The binder covered a surface of a DUF192 domain-containing protein from a Dehalococcoidia bacterium. This surface consisted mostly of loops, with a few strand residues, and mixed aromatic and aliphatic side chains with charged ones.

Target sequence: MSLKGHAFVLEIAATPAERARGLMHRESLAENAGMLFVFPQESHLNFWMKNTLISLDILYMDSAGVVVDIQTMVPQPGVPDSELRHYPSAAPAQYALEINAGLAESLGFAVGNQAYFR

The starting design was a 94-residue helical minibinder: GGWGLTIEEMEELEEYADNHDIDDLIEEFENFRPDFDDPDDQSSIVWAKAQVIFILIQKVKDTDPERLAKLEKLYKKMDKFLEKLFDKIEELER

This is the structural model for those sequences.
């Protein structure tokens, strides 16, 4: 997958179980690594950082692979599930990309950018 | 992070919780054990049950401390099942 000419090697989370597990318990991601979350259709999406140990950028993308929202998510160790911060998509999305926090800014990713899934 | 379902799918779970007797749901959750030999399918089931329990907690937290205590224990139980199921999935992926 590539975005603005930057290539990523992604794990895929396409089932409800894979999406729920996400990047739980990961201690690190390689610089060009990430996870692509695939939903069956465009809808409003929501994410949290339950059991997630590393800071992440999340890029929400519509069915065409166009970025519609970008947020940075931080770990919340020791916080009960009922108090965890939620990161809902600002617009309907079918894909969510999680990568190391700070990459979206440093690589110049923005709303309206086109992702290529190959 | 992560999240298993869309907001629309979560709304369907809220409707499910509204349309069933809370004591029947509590009994179902108390008797439930996942099949740890089928962790992909069972993780999805347990995650959905955990969300229904969370919805029920919000409904009773101000009015029914006895049901609240049962539901909180059940939520922790489902969370423990999920961690075991996720560990099984990770073993199979290797």
């Amino acid at each position: 997958m590539s975005l603005k000419g930057h290539a990523f090697v992604l794990e895929i989370a396409a089932t409800p179980a894979e999406r729920a597990r996400g990047l739980m318990h990961r201690e690190s991601l390689a610089e060009n690594a990430g996870m692509l979350f695939v939903f069956p259709q465009e809808s409003h999406l929501n994410f949290w950082m339950k059991n997630t140990l590393i800071s992440l950028d999340i890029l929400y993308m519509d069915s065409a692979g166009v970025v519609v929202d970008i947020q940075t998510m931080v770990p919340q160790p020791g916080v009960p599930d009922s108090e965890l911060r939620h990161y809902p998509s600002a617009a309907p999305a079918q894909y969510a990309l999680e990568i190391n926090a700070g990459l979206a800014e440093s690589l110049g990713f923005a709303v309206g950018n086109q992702a290529y899934f190959r | 992070g992560g999240w298993g379902l869309t907001i629309e799918e979560m709304e369907e779970l809220e409707e499910y919780a509204d349309n069933h007797d809370i004591d029947d749901l509590i009994e179902e959750f108390e008797n439930f054990r996942p099949d740890f030999d089928d962790p992909d399918d069972q993780s999805s089931i347990v995650w959905a049950k955990a969300q229904v329990i969370f919805i029920l907690i919000q409904k009773v937290k101000d009015t029914d401390p006895e049901r609240l205590a049962k539901l909180e224990k059940l939520y922790k139980k489902m969370d423990k099942f999920l961690e075991k199921l996720f560990d099984k999935i990770e073993e199979l992926e290797r």

All structures and effects on binding described here were computed, and none has been tested by experiment. Each design was made from the current lead, the best design up to that point, and its replacements were carried forward only if predicted binding improved.

## Design 1: Q58N

Q58N was likely an improvement, and it became the current lead. Neither amide held a steady target contact from this position in binder helix 3. Nearby binder Phe54 gained packing against target Asp81, so the benefit may have been indirect.

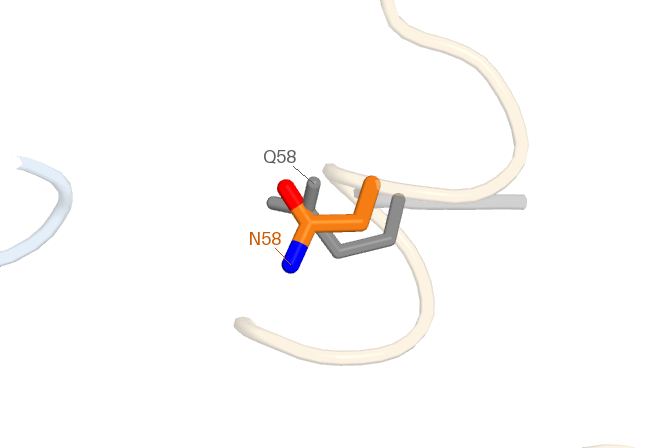
Q58N is shown with the old side chain gray and the new one orange; target residues, blue in other close-ups, are too distant to appear. The close-ups each come from a single predicted structure, whose polar contacts are dashed; a bond that most other predictions lack is treated as absent in the text.

## Design 2: W3F, G4A, F54L

The binder received W3F, G4A and F54L, and the predicted outcome was a large improvement. In the binder's N-terminal loop, Trp3 had lain against target Asn46, Phe47, Trp48 and His86, whereas the smaller Phe3 settled among Arg19, Phe39, Leu45 and Phe47, a largely hydrophobic group suited to a phenyl ring. Binder Ala4 traded glycine's hydrogen bond to target Arg19 for backbone pairing with Asn46. Target Trp48 now met binder Ala4, Trp47 and Leu54. All three replacements entered the current lead, with their separate contributions unknown.

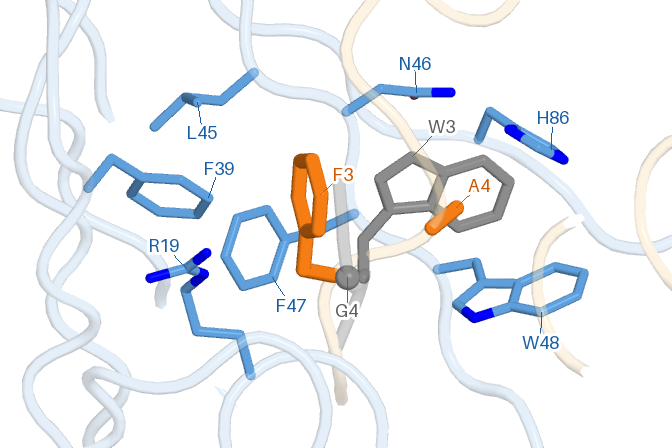
W3F and G4A are shown with target Arg19, Phe39, Leu45, Asn46, Phe47, Trp48 and His86.

## Design 3: G2N, L5Y, K49F

With G2N, L5Y and K49F, the interface was predicted to bind about as before. Binder Asn2 kept glycine's backbone pairing with target Trp48, adding hydrogen bonds to Trp48 and Lys50 and packing against Ala20 and Met24. Binder Tyr5, like leucine, only grazed target Asn46, and binder position 49 stayed out of contact.

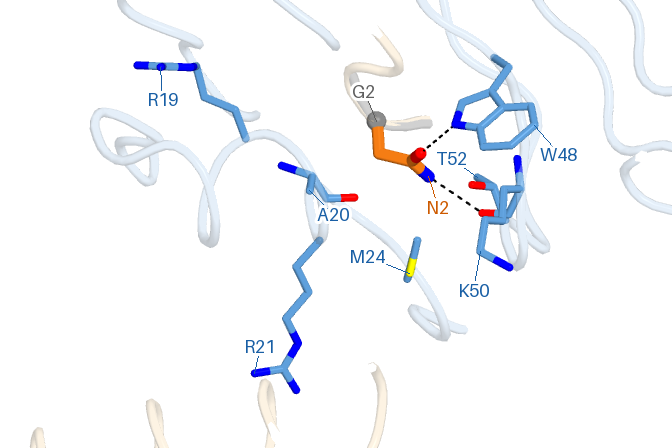
G2N is shown with target Ala20, Met24, Trp48 and Lys50.

## Design 4: G2N

The G2N variant's modelled grip was no tighter or looser than the current lead's. Alone, binder Asn2 made the same added contacts. The cost of stripping water from its amide may have offset them.

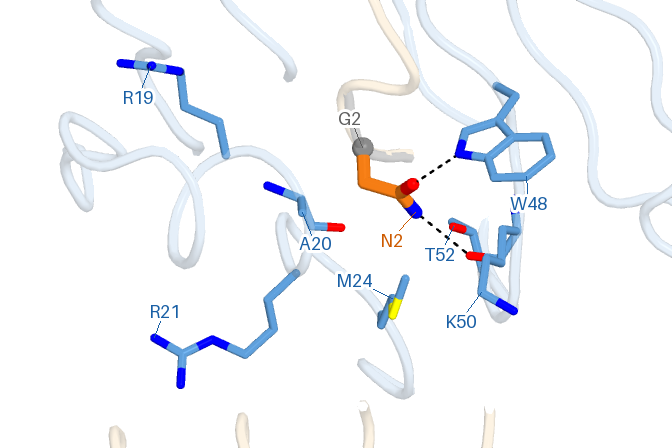
G2N appears among target Ala20, Met24, Trp48 and Lys50.

## Design 5: L5Q

For the binder carrying L5Q, predicted association was on par with the current lead. Binder Gln5 hydrogen-bonded to target Asn46, which leucine had only brushed. Binder Ile7 lost target Pro88 and binder Glu8 lost target His44, suggesting an even trade.

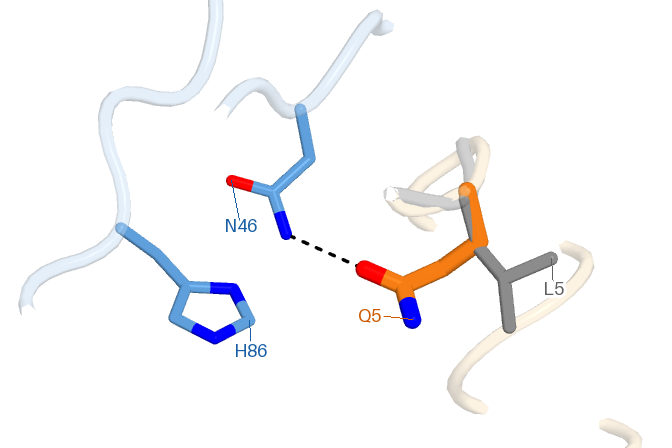
L5Q is shown with target Asn46 and His86.

## Design 6: D40E

D40E was likely a wash. In binder helix 3, Asp40 had scarcely reached target Ala17, while the longer glutamate hydrogen-bonded to target Thr15. Such a bond may gain little over bonding to water.

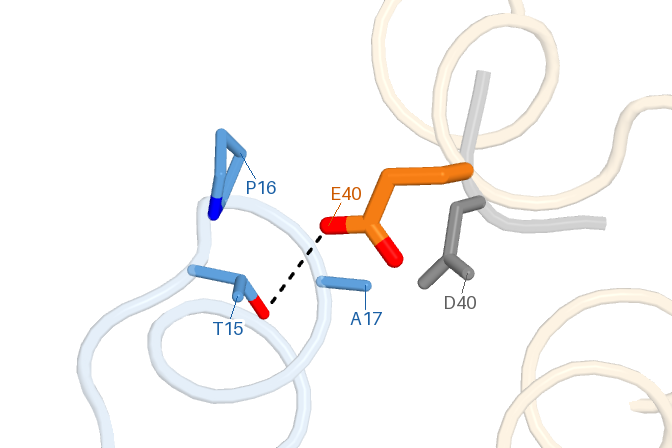
D40E is shown with target Thr15, Pro16 and Ala17.

## Design 7: I7E

I7E was introduced into binder helix 1, with essentially no change in predicted binding. Glutamate kept the backbone pairing and packing with target His44 but gave up isoleucine's contacts with target Asn46 and Pro88, which therefore seemed dispensable.

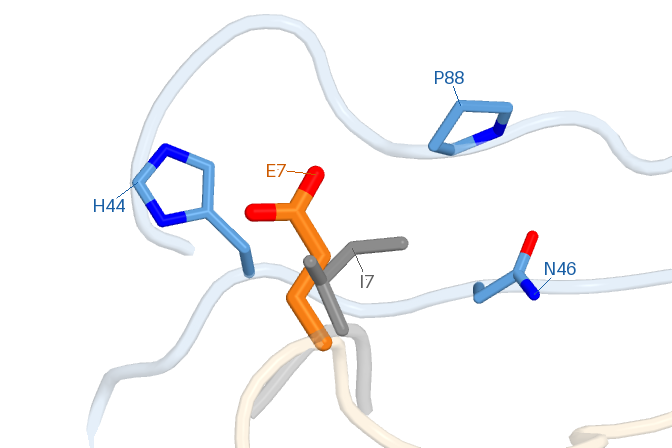
I7E is shown with target His44, Asn46 and Pro88.

## Design 8: F3Y, S44M, D87Q

With F3Y, S44M and D87Q, the interface was predicted to bind worse. Binder Tyr3 lost phenylalanine's contact with target Leu45, perhaps because a hydroxyl suited that hydrophobic spot poorly. In binder helix 4, neutral Gln87 gave up a salt bridge to target Arg21. Binder Met44 gained packing against target Pro16 and Ala17. Either loss could have mattered, but neither was isolated.

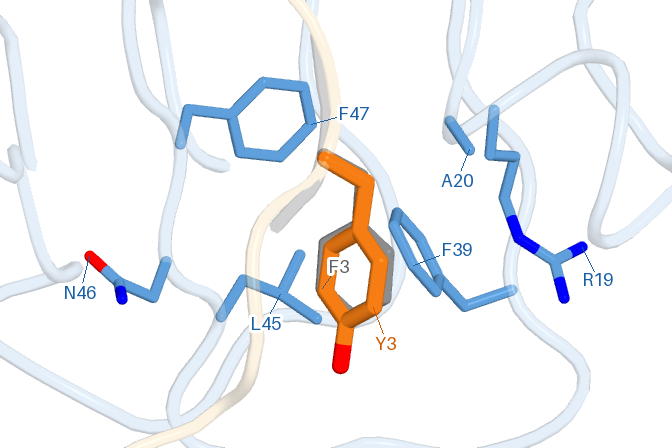
F3Y is shown with target Arg19, Phe39, Leu45 and Phe47.

## Design 9: W47H

The W47H variant's computed grip was about as tight as before. From binder helix 3, tryptophan had spanned target Ala20, Met24, Trp48 and Lys50, while the smaller histidine reached only Ala20. A new backbone hydrogen bond from binder Leu5 to target Asn46 may have helped compensate.

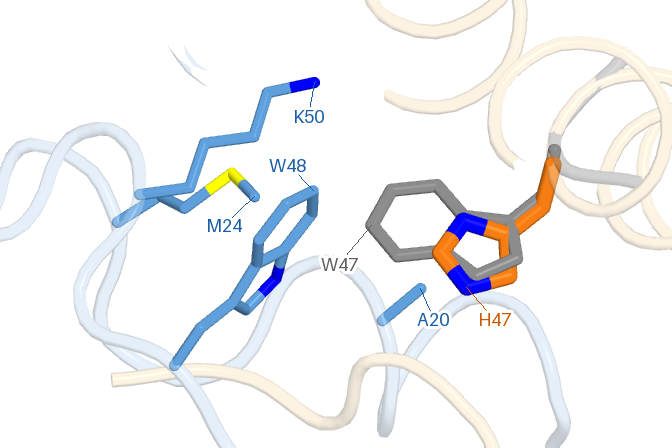
W47H is shown with target Ala20, Met24, Trp48 and Lys50.

## Design 10: I7P, Q51N, L54F

For the binder carrying I7P, Q51N and L54F, predicted association was strongly disfavored relative to the current lead. Proline has no backbone NH to donate, and binder Pro7 lost all steady contact, including the pairing with target His44. Binder Asn51 and Phe54 both lost touch with target Trp48, and Phe54 also left target Asp81. The broken pairing was a plausible cause, though the helix 3 replacements could have contributed.

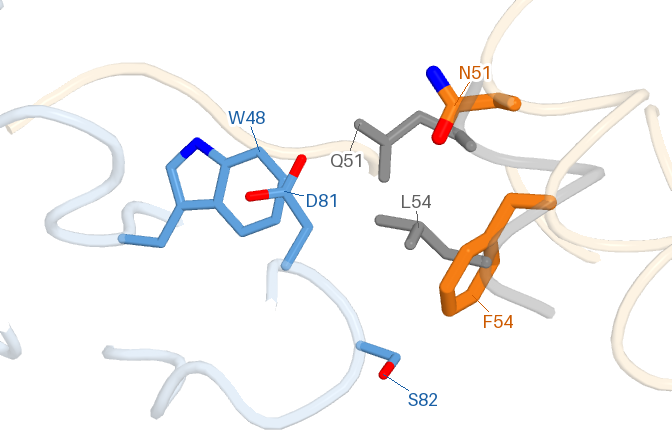
L54F and Q51N are shown with target Trp48, Asp81 and Ser82.

## Design 11: M10S

M10S likely made no difference. Neither side chain at this position in binder helix 1 steadily engaged the target. Binder Leu5 gained backbone pairing with target Asn46, while binder Ile7 and Glu8 shed contacts.

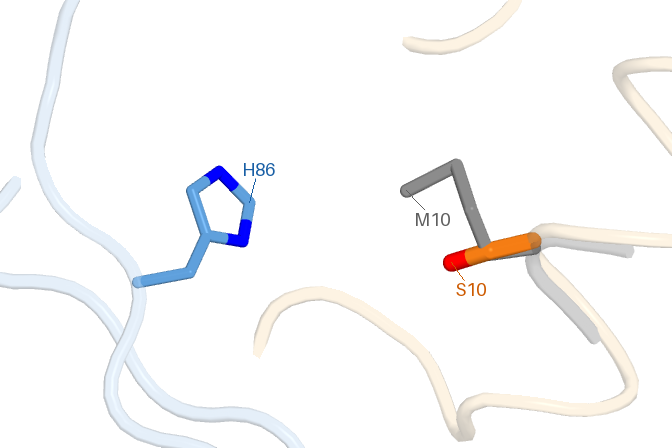
M10S is shown with target His86.

## Design 12: H20N

The binder was given H20N, and expected binding stayed about the same. This loop position had no lasting target contact before or after, consistent with a site outside the interface.

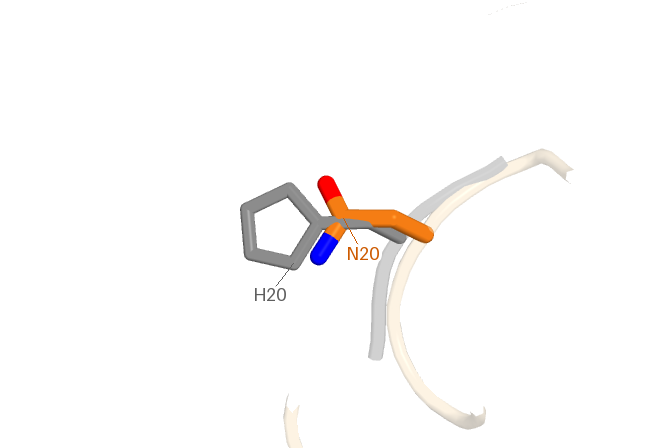
H20N is shown with no target residue near enough to draw.

## Design 13: G1L, L54I, I57M

With G1L, L54I and I57M, the interface was predicted to bind far worse. The backbone of binder Gly1 had hydrogen-bonded to target Leu23, Thr52 and Glu98. Leucine pressed against target Phe47, Met49, Met73 and their neighbors but lost the Glu98 bond. Binder Ile54 and Met57 kept their predecessors' contacts, which made position 1 the likeliest cause.

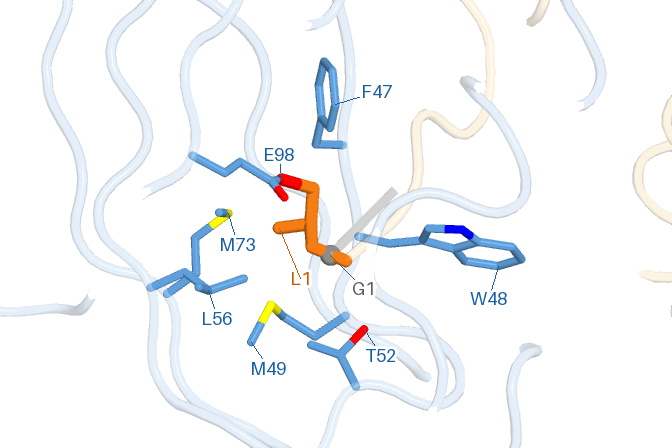
G1L is shown with target Phe47, Met49, Thr52, Met73 and Glu98.

## Design 14: L54V, E83D, E90Y

The modelled grip of the L54V, E83D and E90Y variant was looser than before. The shorter binder Val54 retained target Ser82 but no longer reached Trp48 or Asp81. Binder Asp83 lost faint contacts with target His25 and Asn51, and binder Tyr90 exchanged a salt bridge to target Arg21 for a hydrogen bond and packing. Lost packing at position 54 and lost charge pairing were both plausible causes.

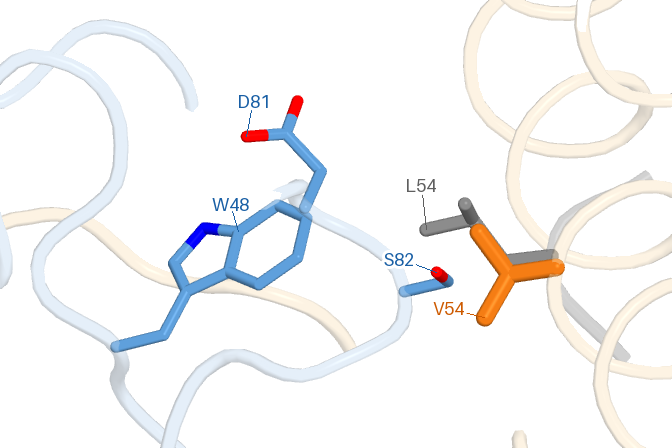
L54V is shown with target Trp48, Asp81 and Ser82.

## Design 15: T6Q, I7F, E8V

For the binder carrying T6Q, I7F and E8V, computed association was far less favorable than for the current lead. Binder Gln6 still lay against target Ser43. Binder Phe7 touched target His44 and Pro88 but lost the backbone pairing with His44, and binder Val8 lost glutamate's hydrogen bonds to the same residue. Together the replacements may have pulled this segment out of alignment.

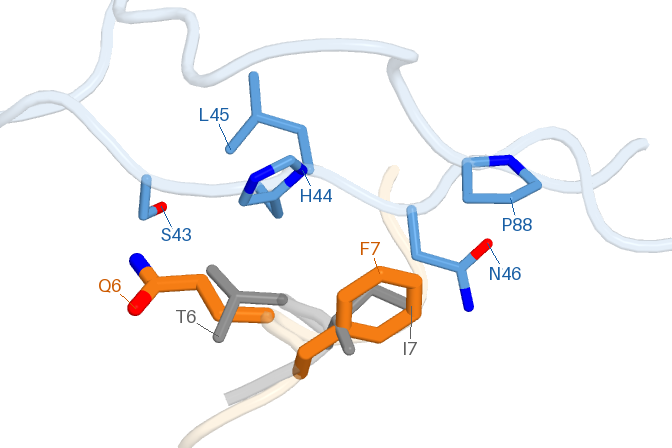
I7F and T6Q are shown with target Ser43, His44, Asn46 and Pro88.

## Design 16: G2I, I7K, N58E

G2I, I7K and N58E together were likely a large setback. Binder Ile2 put a branched side chain among target Ala20, Arg21, Gly22, Met24, Trp48 and Lys50, possibly crowding a site that had tolerated asparagine. Binder Lys7 kept the target His44 contacts, as the tolerated glutamate had. Binder Glu58 lost a hydrogen bond to the target Ser82 backbone that Asn58 made in the current lead. No single replacement could be blamed.

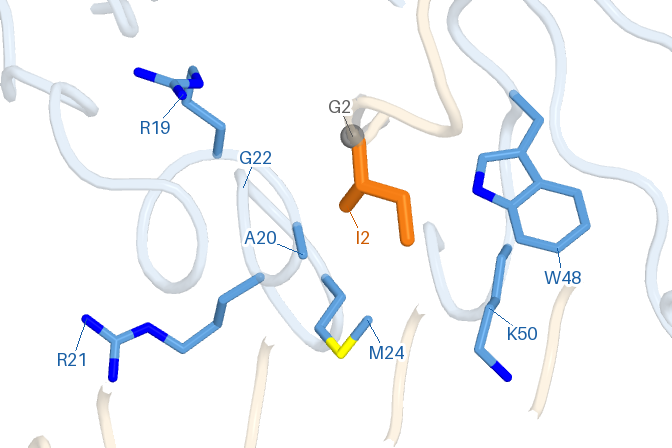
G2I is shown with target Ala20, Arg21, Gly22, Met24, Trp48 and Lys50.

## Design 17: G1L

G1L was made alone, and the predicted outcome was a large decline. Leucine again gained broad packing while the backbone hydrogen bond to target Glu98 disappeared. A bulky side chain probably displaced the binder's N-terminus, whose amino group is a natural partner for that carboxylate.

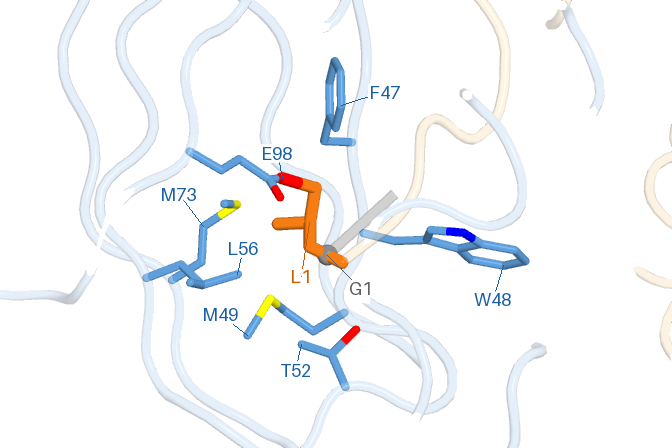
G1L appears among target Phe47, Trp48, Met49, Thr52, Met73 and Glu98.

## Design 18: G1A, L5K, N58E

With G1A, L5K and N58E, the interface was expected to bind worse. Binder Ala1 touched target Met73 and kept the Glu98 bond but lost the one to Thr52, hinting that even a methyl group disturbed the terminus. Binder Lys5 only skimmed target Asn46. Binder Glu58 again lacked the bond to target Ser82 and may have shared responsibility.

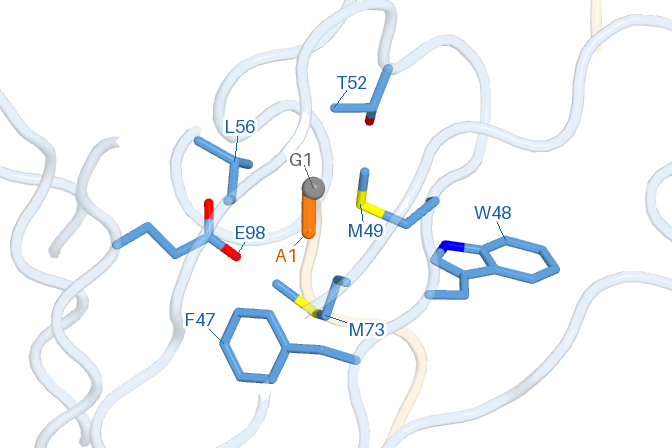
G1A is shown with target Thr52, Met73 and Glu98.

## Design 19: E8Q

The E8Q variant's predicted grip roughly matched the current lead's. Binder Gln8 lost glutamate's hydrogen bonds to the backbone and side chain of target His44, suggesting that they had contributed little.

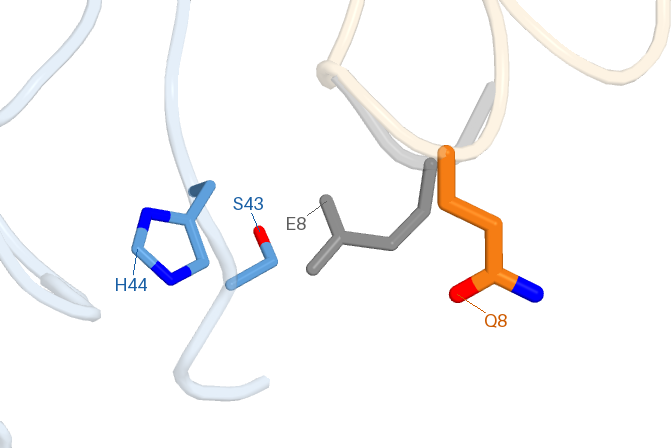
E8Q is shown with target Ser43 and His44.

## The final design

The best overall was Design 2, which carried W3F, G4A, F54L and Q58N. It was predicted to bind far better than the starting design, with a confidently modelled interface.

Final sequence: GGFALTIEEMEELEEYADNHDIDDLIEEFENFRPDFDDPDDQSSIVWAKAQVILILINKVKDTDPERLAKLEKLYKKMDKFLEKLFDKIEELER

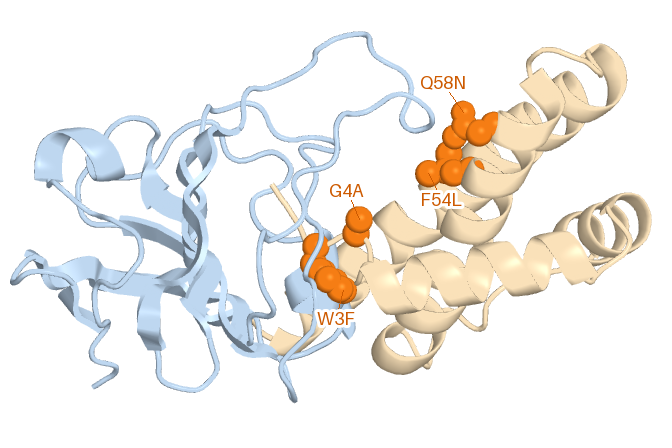
The final complex is shown with the target pale blue, the binder pale orange and the side chains that differ from the start as orange spheres.

## What this target wants from a binder

The predictions favored an N-terminal segment held by its backbone, with binder positions 1, 2, 3, 4 and 7 paired to target Leu23, Trp48, Arg19, Asn46 and His44, respectively. Glycine at position 1 was the clearest preference, as the only residue tried that bonded to both target Thr52 and Glu98. Binder position 2 accepted glycine or asparagine, and position 7 accepted isoleucine or glutamate.

Evidence from combined replacements favored binder Phe3 against target Phe39, Leu45 and Phe47, binder Ala4 and Leu54 against target Trp48, and acidic binder residues at 87 and 90 facing target Arg21. Asparagine was preferred to glutamine at binder position 58. Binder positions 5, 8, 10, 20, 40 and 47 each tolerated a replacement without predicted gain.

The predictions argued most directly against bulk at binder position 1. Less certainly, they disfavored isoleucine at 2, tyrosine at 3, proline or phenylalanine at 7, valine or phenylalanine at 54, and glutamate at 58. Added side-chain contacts alone were a poor guide to predicted affinity, particularly when they came at the expense of the N-terminal backbone's hydrogen bonds.